Substitutions in a Minibinder for a Holdemanella Arm DNA-Binding Domain-Containing Protein

The target, an Arm DNA-binding domain-containing protein from Holdemanella: MPVYKDKQRGTWYISTSYTPKKGFYKKKTVRGFKKKSDALNYERVIMIQLKQKAKYNFVLGLKLEDVWKEYSDYMRLTEWKDSTYNANSCIYKKHIKPYFLGRDLLQIQKKEITEWHTALVKKGLSKPSINVIHTAFSGIYTYANDIYDIKNSEYEVK

The starting design, an 84-residue minibinder: DKEDIFLELLDEFLEAAAKKFKEKGVSEKEFYKNMDVLARAFQRFFDFLYDNGKGADSLSPETIDALADLFLAAFDDFRRRRRQ

Structure prediction before any mutation:
Amino acid sequence: MPVYKDKQRGTWYISTSYTPKKGFYKKKTVRGFKKKSDALNYERVIMIQLKQKAKYNFVLGLKLEDVWKEYSDYMRLTEWKDSTYNANSCIYKKHIKPYFLGRDLLQIQKKEITEWHTALVKKGLSKPSINVIHTAFSGIYTYANDIYDIKNSEYEVK
Amino acid sequence: DKEDIFLELLDEFLEAAAKKFKEKGVSEKEFYKNMDVLARAFQRFFDFLYDNGKGADSLSPETIDALADLFLAAFDDFRRRRRQ
């Protein structure tokens, strides 16, 4: 069972190995689960997706809405209290999703980010609000990079 | 709709907080570093006042401004303790 207790933090973590290509080995460690059962469920889901990536030997299409669901579910199980989830979910639904629905995270260009920010200004949002919205968007990318090893600075929006 | 009202009032709160933090000498970088904490704290107060009061009427502009003052005071107190 690839789930272990972090006795120092009182949480659970997963640590498992997979083969993304023949002859290549990777170890995936994800921390911060409050319950053992949550860590087990997350590990099951992630291993299916990592095995599919390895089987097809390609960069997965990472649809924004699919990554958002995985990211927000993970954060609810590890770091986010209900109020934090509610705030980020509202921001995603109202200010992110309508602009990027159906888009692959790997294909969103910087020009599109600028156009998005301009649209938010036109809606009357203040600079601090646009920064909060942008940070929420960046968190989705950071999660995807950490899990799927898609470290491409071209999609980093900070 | 409650979600739309939340986002509108969050914008008001964050704008007020940014102004107050700046007046107290908190850098933009330090303010934005704590934005997630501020938004999370505001959501908790919003839910409480909205659900236990008269909805949006419980969250007047004066209340939003008072919340911004409260969070600045708490943040400033936290900073002073860390420096000692």

The site has two patches. One runs from the target's Ser83 to His95, where Ala87, Cys90 and Ile91 offer nonpolar surface beside Lys93 and Lys94. The other is a loop carrying Leu125 and Ser126 and the following helix, with Lys127, Pro128, Ser129, Asn131 and Val132. The binder's first two helices reach both.

All structures and binding effects here are computed, not measured. Substitutions are always in the binder, and each mutant is built from and compared with the running best, initially the starting design.

1. What happens with tyrosine in place of Glu3, phenylalanine in place of Leu7 and glutamate in place of Gln43? Prediction: the combination is computed to be strongly unfavorable. Glu3 normally forms a salt bridge with the target's Lys93, Leu7 nestles against Cys90, Ile91, Lys94 and His95, and Gln43 meets Ser83 and Ala87. The mutant has no reliable placement, so lost charge pairing and crowding are only possible explanations.

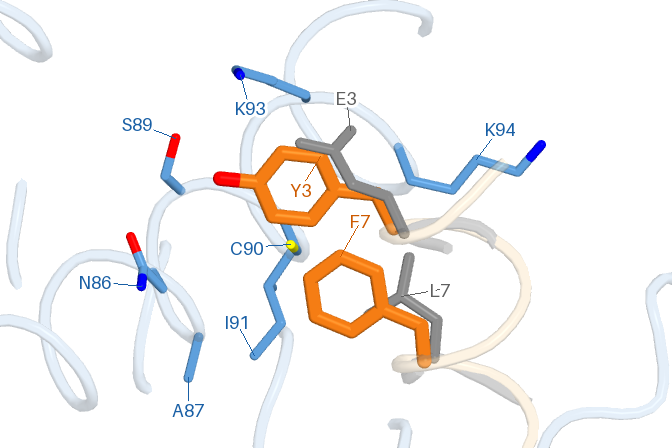
Phe7 and Tyr3, overlaid on the earlier pose near Cys90, Ile91, Lys93 and Lys94, with old side chains gray, new ones orange and target residues blue. These views use one predicted model apiece and draw its polar contacts as dashes; some don't hold up in repeat predictions, and the text doesn't count them.

2. How does valine fare in place of Leu14? Prediction: computed binding is much weaker. Leucine, on the first helix, rests against the target's nonpolar Pro128 and Val132. The model cannot dock the mutant with confidence; valine, a carbon shorter, may fail to reach that surface.

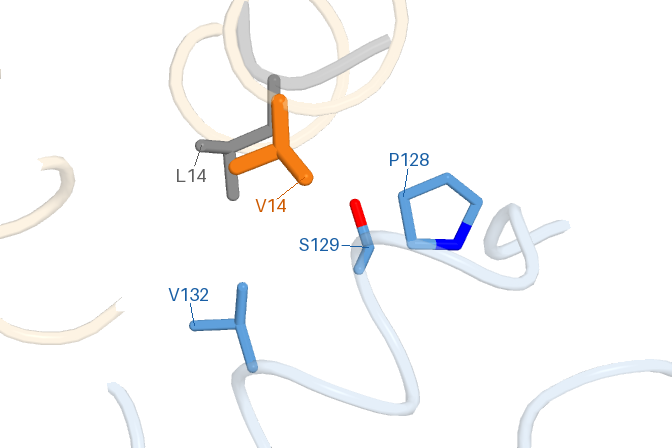
Valine in place of Leu14, with the target's Pro128, Ser129 and Val132.

3. And isoleucine in place of Leu14? Prediction: this too is computed to be very unfavorable. Again no dependable pose emerges. Isoleucine matches leucine in size but, like valine, branches next to the backbone, suggesting that shape matters against Pro128 and Val132 as well as hydrophobicity.

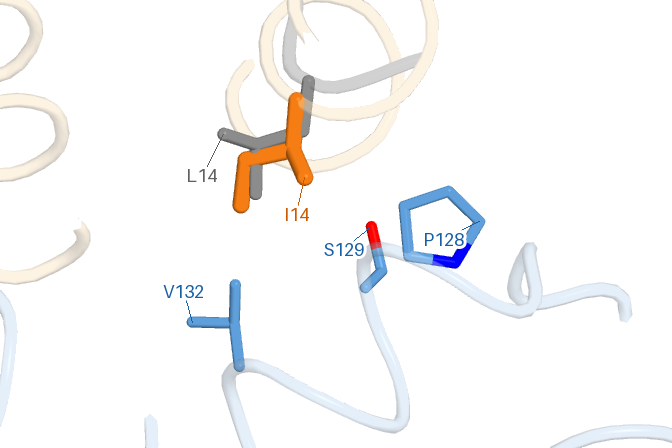
Isoleucine in place of Leu14, with the target's Pro128, Ser129 and Val132.

4. What does asparagine do in place of Tyr32? Prediction: modelled binding is weaker. Tyrosine, on the second helix, lies against the target's Pro128 and Asn131, whereas asparagine only grazes Asn131. Losing the ring's cover over the proline probably accounts for the cost in this design.

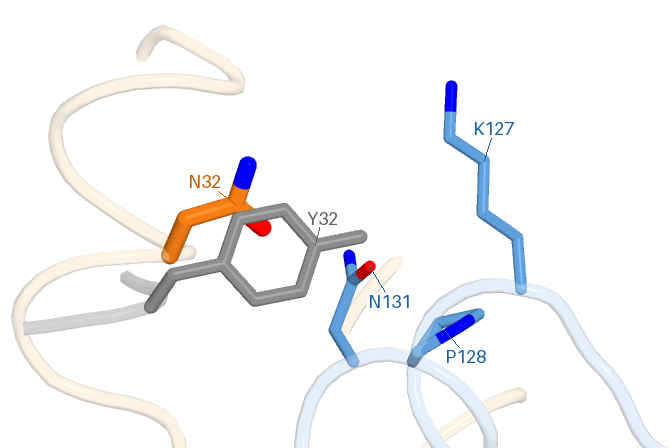
Asparagine in place of Tyr32, with the target's Lys127, Pro128 and Asn131.

5. What about glutamate in place of Asp4, with tyrosine in place of both Leu7 and Asp11? Prediction: the set is computed to be highly unfavorable. Asp4 ordinarily pairs with the target's Lys94, while Asp11 touches Leu125 and hydrogen-bonds to Ser129 and to Ser126, including its backbone. Bulky rings could disrupt this network and Leu7's packing, but the pose is uncertain and the substitutions cannot be separated.

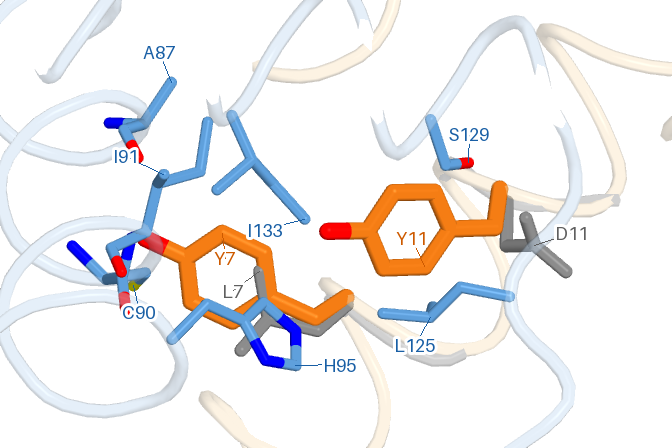
Tyr11 and Tyr7, overlaid on the earlier pose near the target's Cys90, Ile91, His95, Leu125 and Ser129.

6. What follows from isoleucine in place of Leu10, alanine in place of Leu14 and valine in place of Gln43? Prediction: computed binding is far weaker. Leu10 has no persistent target contact, but Leu14 covers Pro128 and Val132, and Gln43 reaches Ser83 and Ala87. No trustworthy complex results. Shortening Leu14 is a plausible contributor, though it is not isolated here.

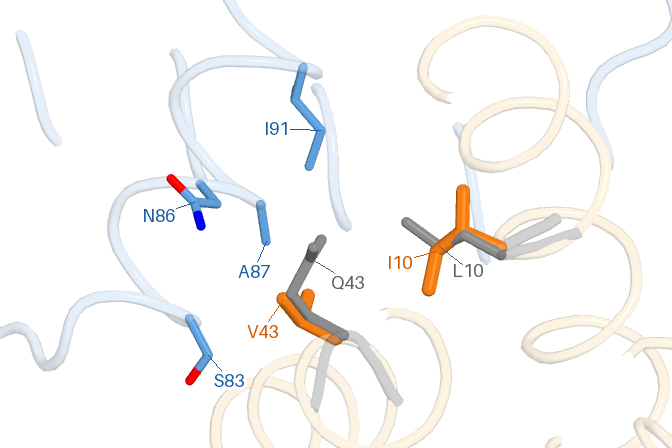
Val43 and Ile10, overlaid on the earlier pose near the target's Ser83, Asn86, Ala87 and Ile91.

7. What is the effect of threonine in place of Asp4? Prediction: the substitution is computed to be strongly unfavorable. Neutral threonine cannot reproduce the salt bridge to the target's Lys94, and it suits a helix less well in many settings. Either could matter, since the mutant's position on the target is unresolved.

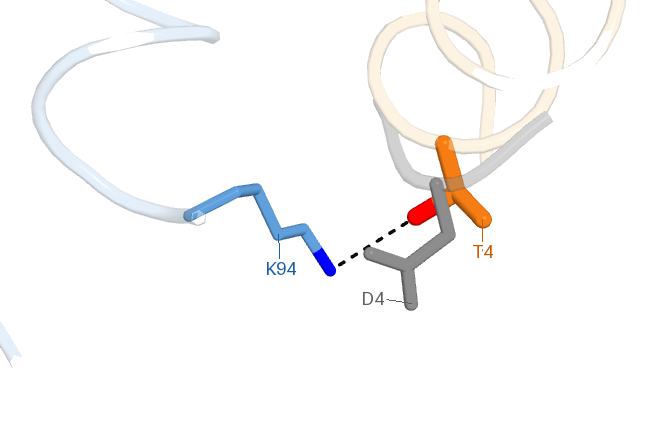
Threonine in place of Asp4, with the target's Lys94.

8. Suppose serine stands in place of Glu3, glutamate in place of Asp11 and methionine in place of Tyr32? Prediction: modelled binding is much weaker. The mutant gives up the charge facing the target's Lys93 and the ring against Pro128, and lengthens the acid that meets Ser126 and Ser129. Without a credible pose, the loss cannot be pinned on any one change.

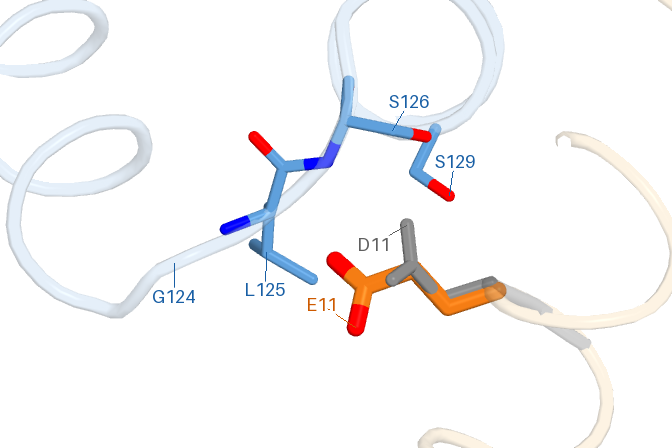
Glu11, overlaid on the earlier pose near the target's Gly124, Leu125, Ser126 and Ser129.

9. What comes of aspartate in place of Glu3, phenylalanine in place of Ala18 and serine in place of Asp36? Prediction: together they are computed to be unfavorable. Glu3 reaches the target's Cys90 and Lys93, Ala18 only brushes Pro128, and Asp36 has no lasting contact. A shorter acid might miss Lys93, but the docking is too uncertain to tell.

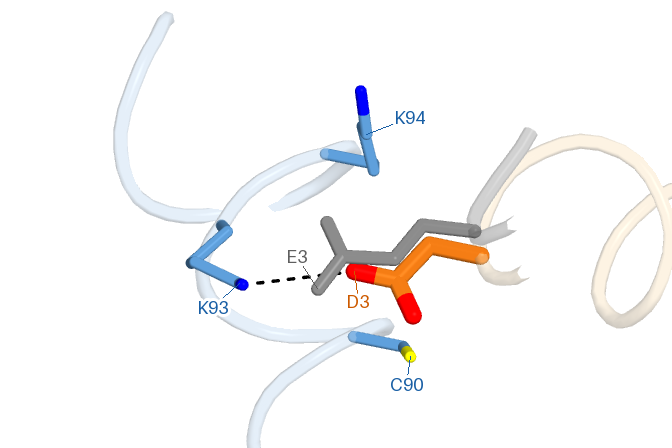
Aspartate in place of Glu3, with the target's Cys90, Lys93 and Lys94.

10. What happens with valine in place of Ala39? Prediction: computed binding is much stronger. Alanine, on the second helix, makes no consistent contact, whereas valine reaches the target's Val132. Its added methyl groups probably fill a nonpolar gap. The binder's Gln43 also gains a hydrogen bond to the backbone of Ala87. This mutant becomes the running best.

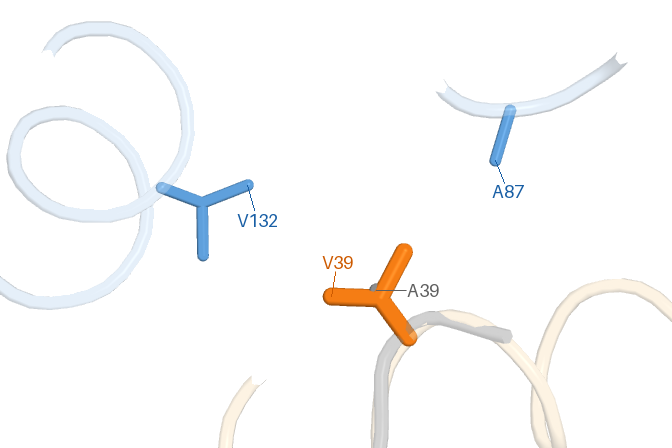
Valine in place of Ala39, with the target's Ala87 and Val132.

11. What about asparagine in place of Tyr32, threonine in place of Met35 and alanine in place of Asp47? Prediction: the trio is computed to be favorable. Asn32 merely skims the target's Asn131, Thr35 keeps Val132 but leaves Pro128, and Ala47 drops a faint contact with Asn86. The binder's Leu14 trades Pro128 for Ser129, Arg40 gains Thr84, and Gln43 loses its backbone hydrogen bond. These shifts do not clearly explain the gain. Asn32 alone was unfavorable in the starting design, so its new companions may compensate or alter its effect. All three substitutions join Val39 in the running best.

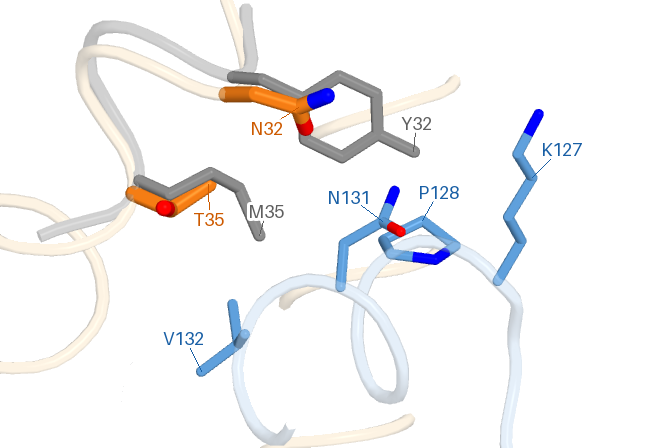
Asparagine in place of Tyr32 and threonine in place of Met35, with the target's Lys127, Pro128, Asn131 and Val132.

12. How does tyrosine fare in place of Thr35? Prediction: modelled binding is far weaker. Tyrosine keeps the target's Val132 and adds Thr135, while the binder's Arg40 loses Thr84. Reaching more of the target need not mean fitting it: a rigid ring may wedge where small threonine or flexible methionine can settle.

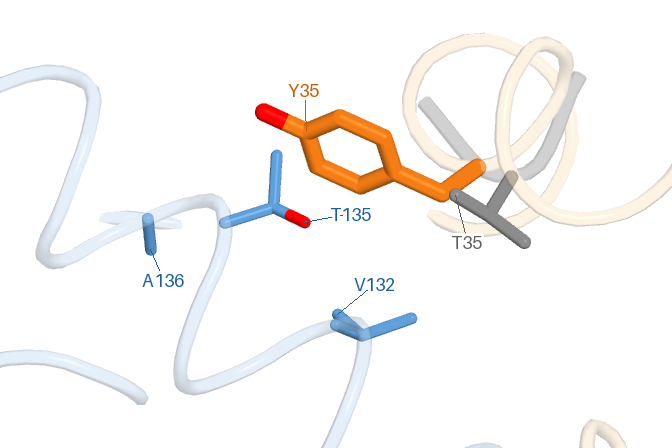
Tyrosine in place of Thr35, with the target's Val132, Thr135 and Ala136.

13. What does phenylalanine do in place of Ala18? Prediction: computed binding is essentially unchanged. Both side chains touch the target's Pro128. The binder's Leu14 regains that proline, while Arg40 loses Thr84. This position appears to have room for a ring without profiting from it, and the running best keeps alanine.

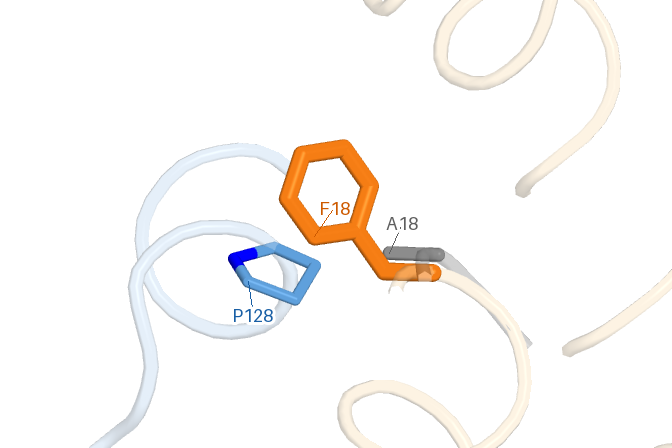
Phenylalanine in place of Ala18, with the target's Pro128.

14. What follows from alanine in place of Leu14, asparagine in place of Glu15 and aspartate in place of Pro61? Prediction: the combination is computed to be very unfavorable. Ala14 touches the target's Pro128 but abandons Ser129 and Val132. Asn15 retains Ser126, and position 61, on the third helix, still has no steady contact. The binder's Leu10 gains Ile91, but Asp1 loses its salt bridge to Lys94, Gln43 loses Asn86 and Arg44 loses Ser83. Truncating Leu14 is a likely contributor, though it again comes with other changes.

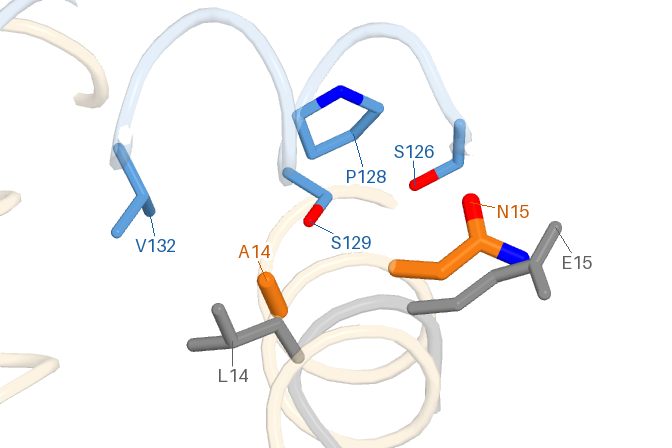
Alanine in place of Leu14 and asparagine in place of Glu15, with the target's Ser126, Pro128, Ser129 and Val132.

15. What is the effect of isoleucine in place of Asp11? Prediction: modelled binding is much weaker. Isoleucine's side chain cannot hydrogen-bond to the target's Ser126 or Ser129, and no convincing pose is found. With tyrosine and glutamate also appearing only in unfavorable mutants, this loop seems to suit a short, polar acceptor.

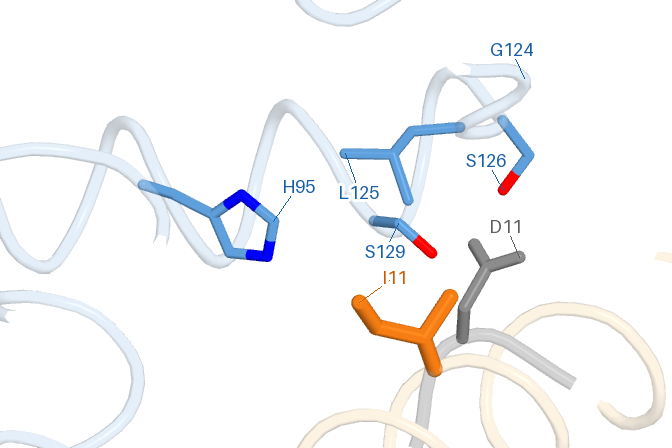
Isoleucine in place of Asp11, with the target's His95, Leu125, Ser126 and Ser129.

The best design overall is mutant 11, carrying Asn32, Thr35, Val39 and Ala47. Its interface is modelled with confidence, and its predicted binding is much stronger than the starting design's.

Its sequence: DKEDIFLELLDEFLEAAAKKFKEKGVSEKEFNKNTDVLVRAFQRFFAFLYDNGKGADSLSPETIDALADLFLAAFDDFRRRRRQ

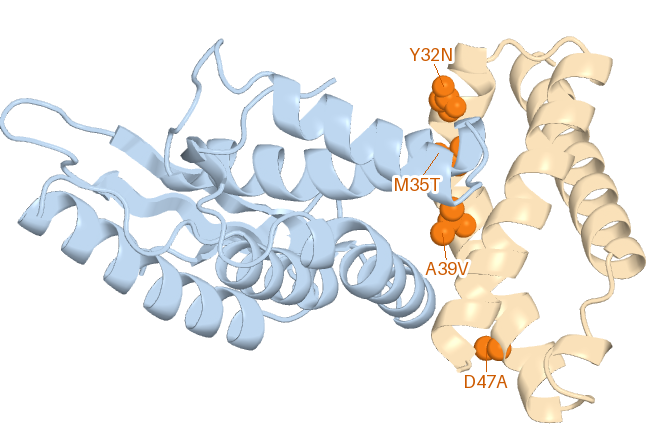
The final complex, with the target pale blue, the binder pale orange and side chains differing from the start as orange spheres.

What does this target want from a binder? The predictions favor nonpolar packing around its Val132, with leucine at binder position 14, valine at 39 and a non-aromatic side chain such as threonine at 35. They favor aspartate at 11, hydrogen-bonding to Ser126 and Ser129, and aspartate at 4, facing Lys94. The binder's Glu3 pairs with Lys93, Phe6 and Leu7 cover the surface around Cys90, and Gln43 meets Ser83, Asn86 and Ala87, although none of these is tested alone.

The predictions argue against valine or isoleucine at 14, isoleucine at 11, threonine at 4 and tyrosine at 35. Extra bulk at 18 brings no computed benefit, and asparagine at 32 is supported only alongside Thr35, Val39 and Ala47.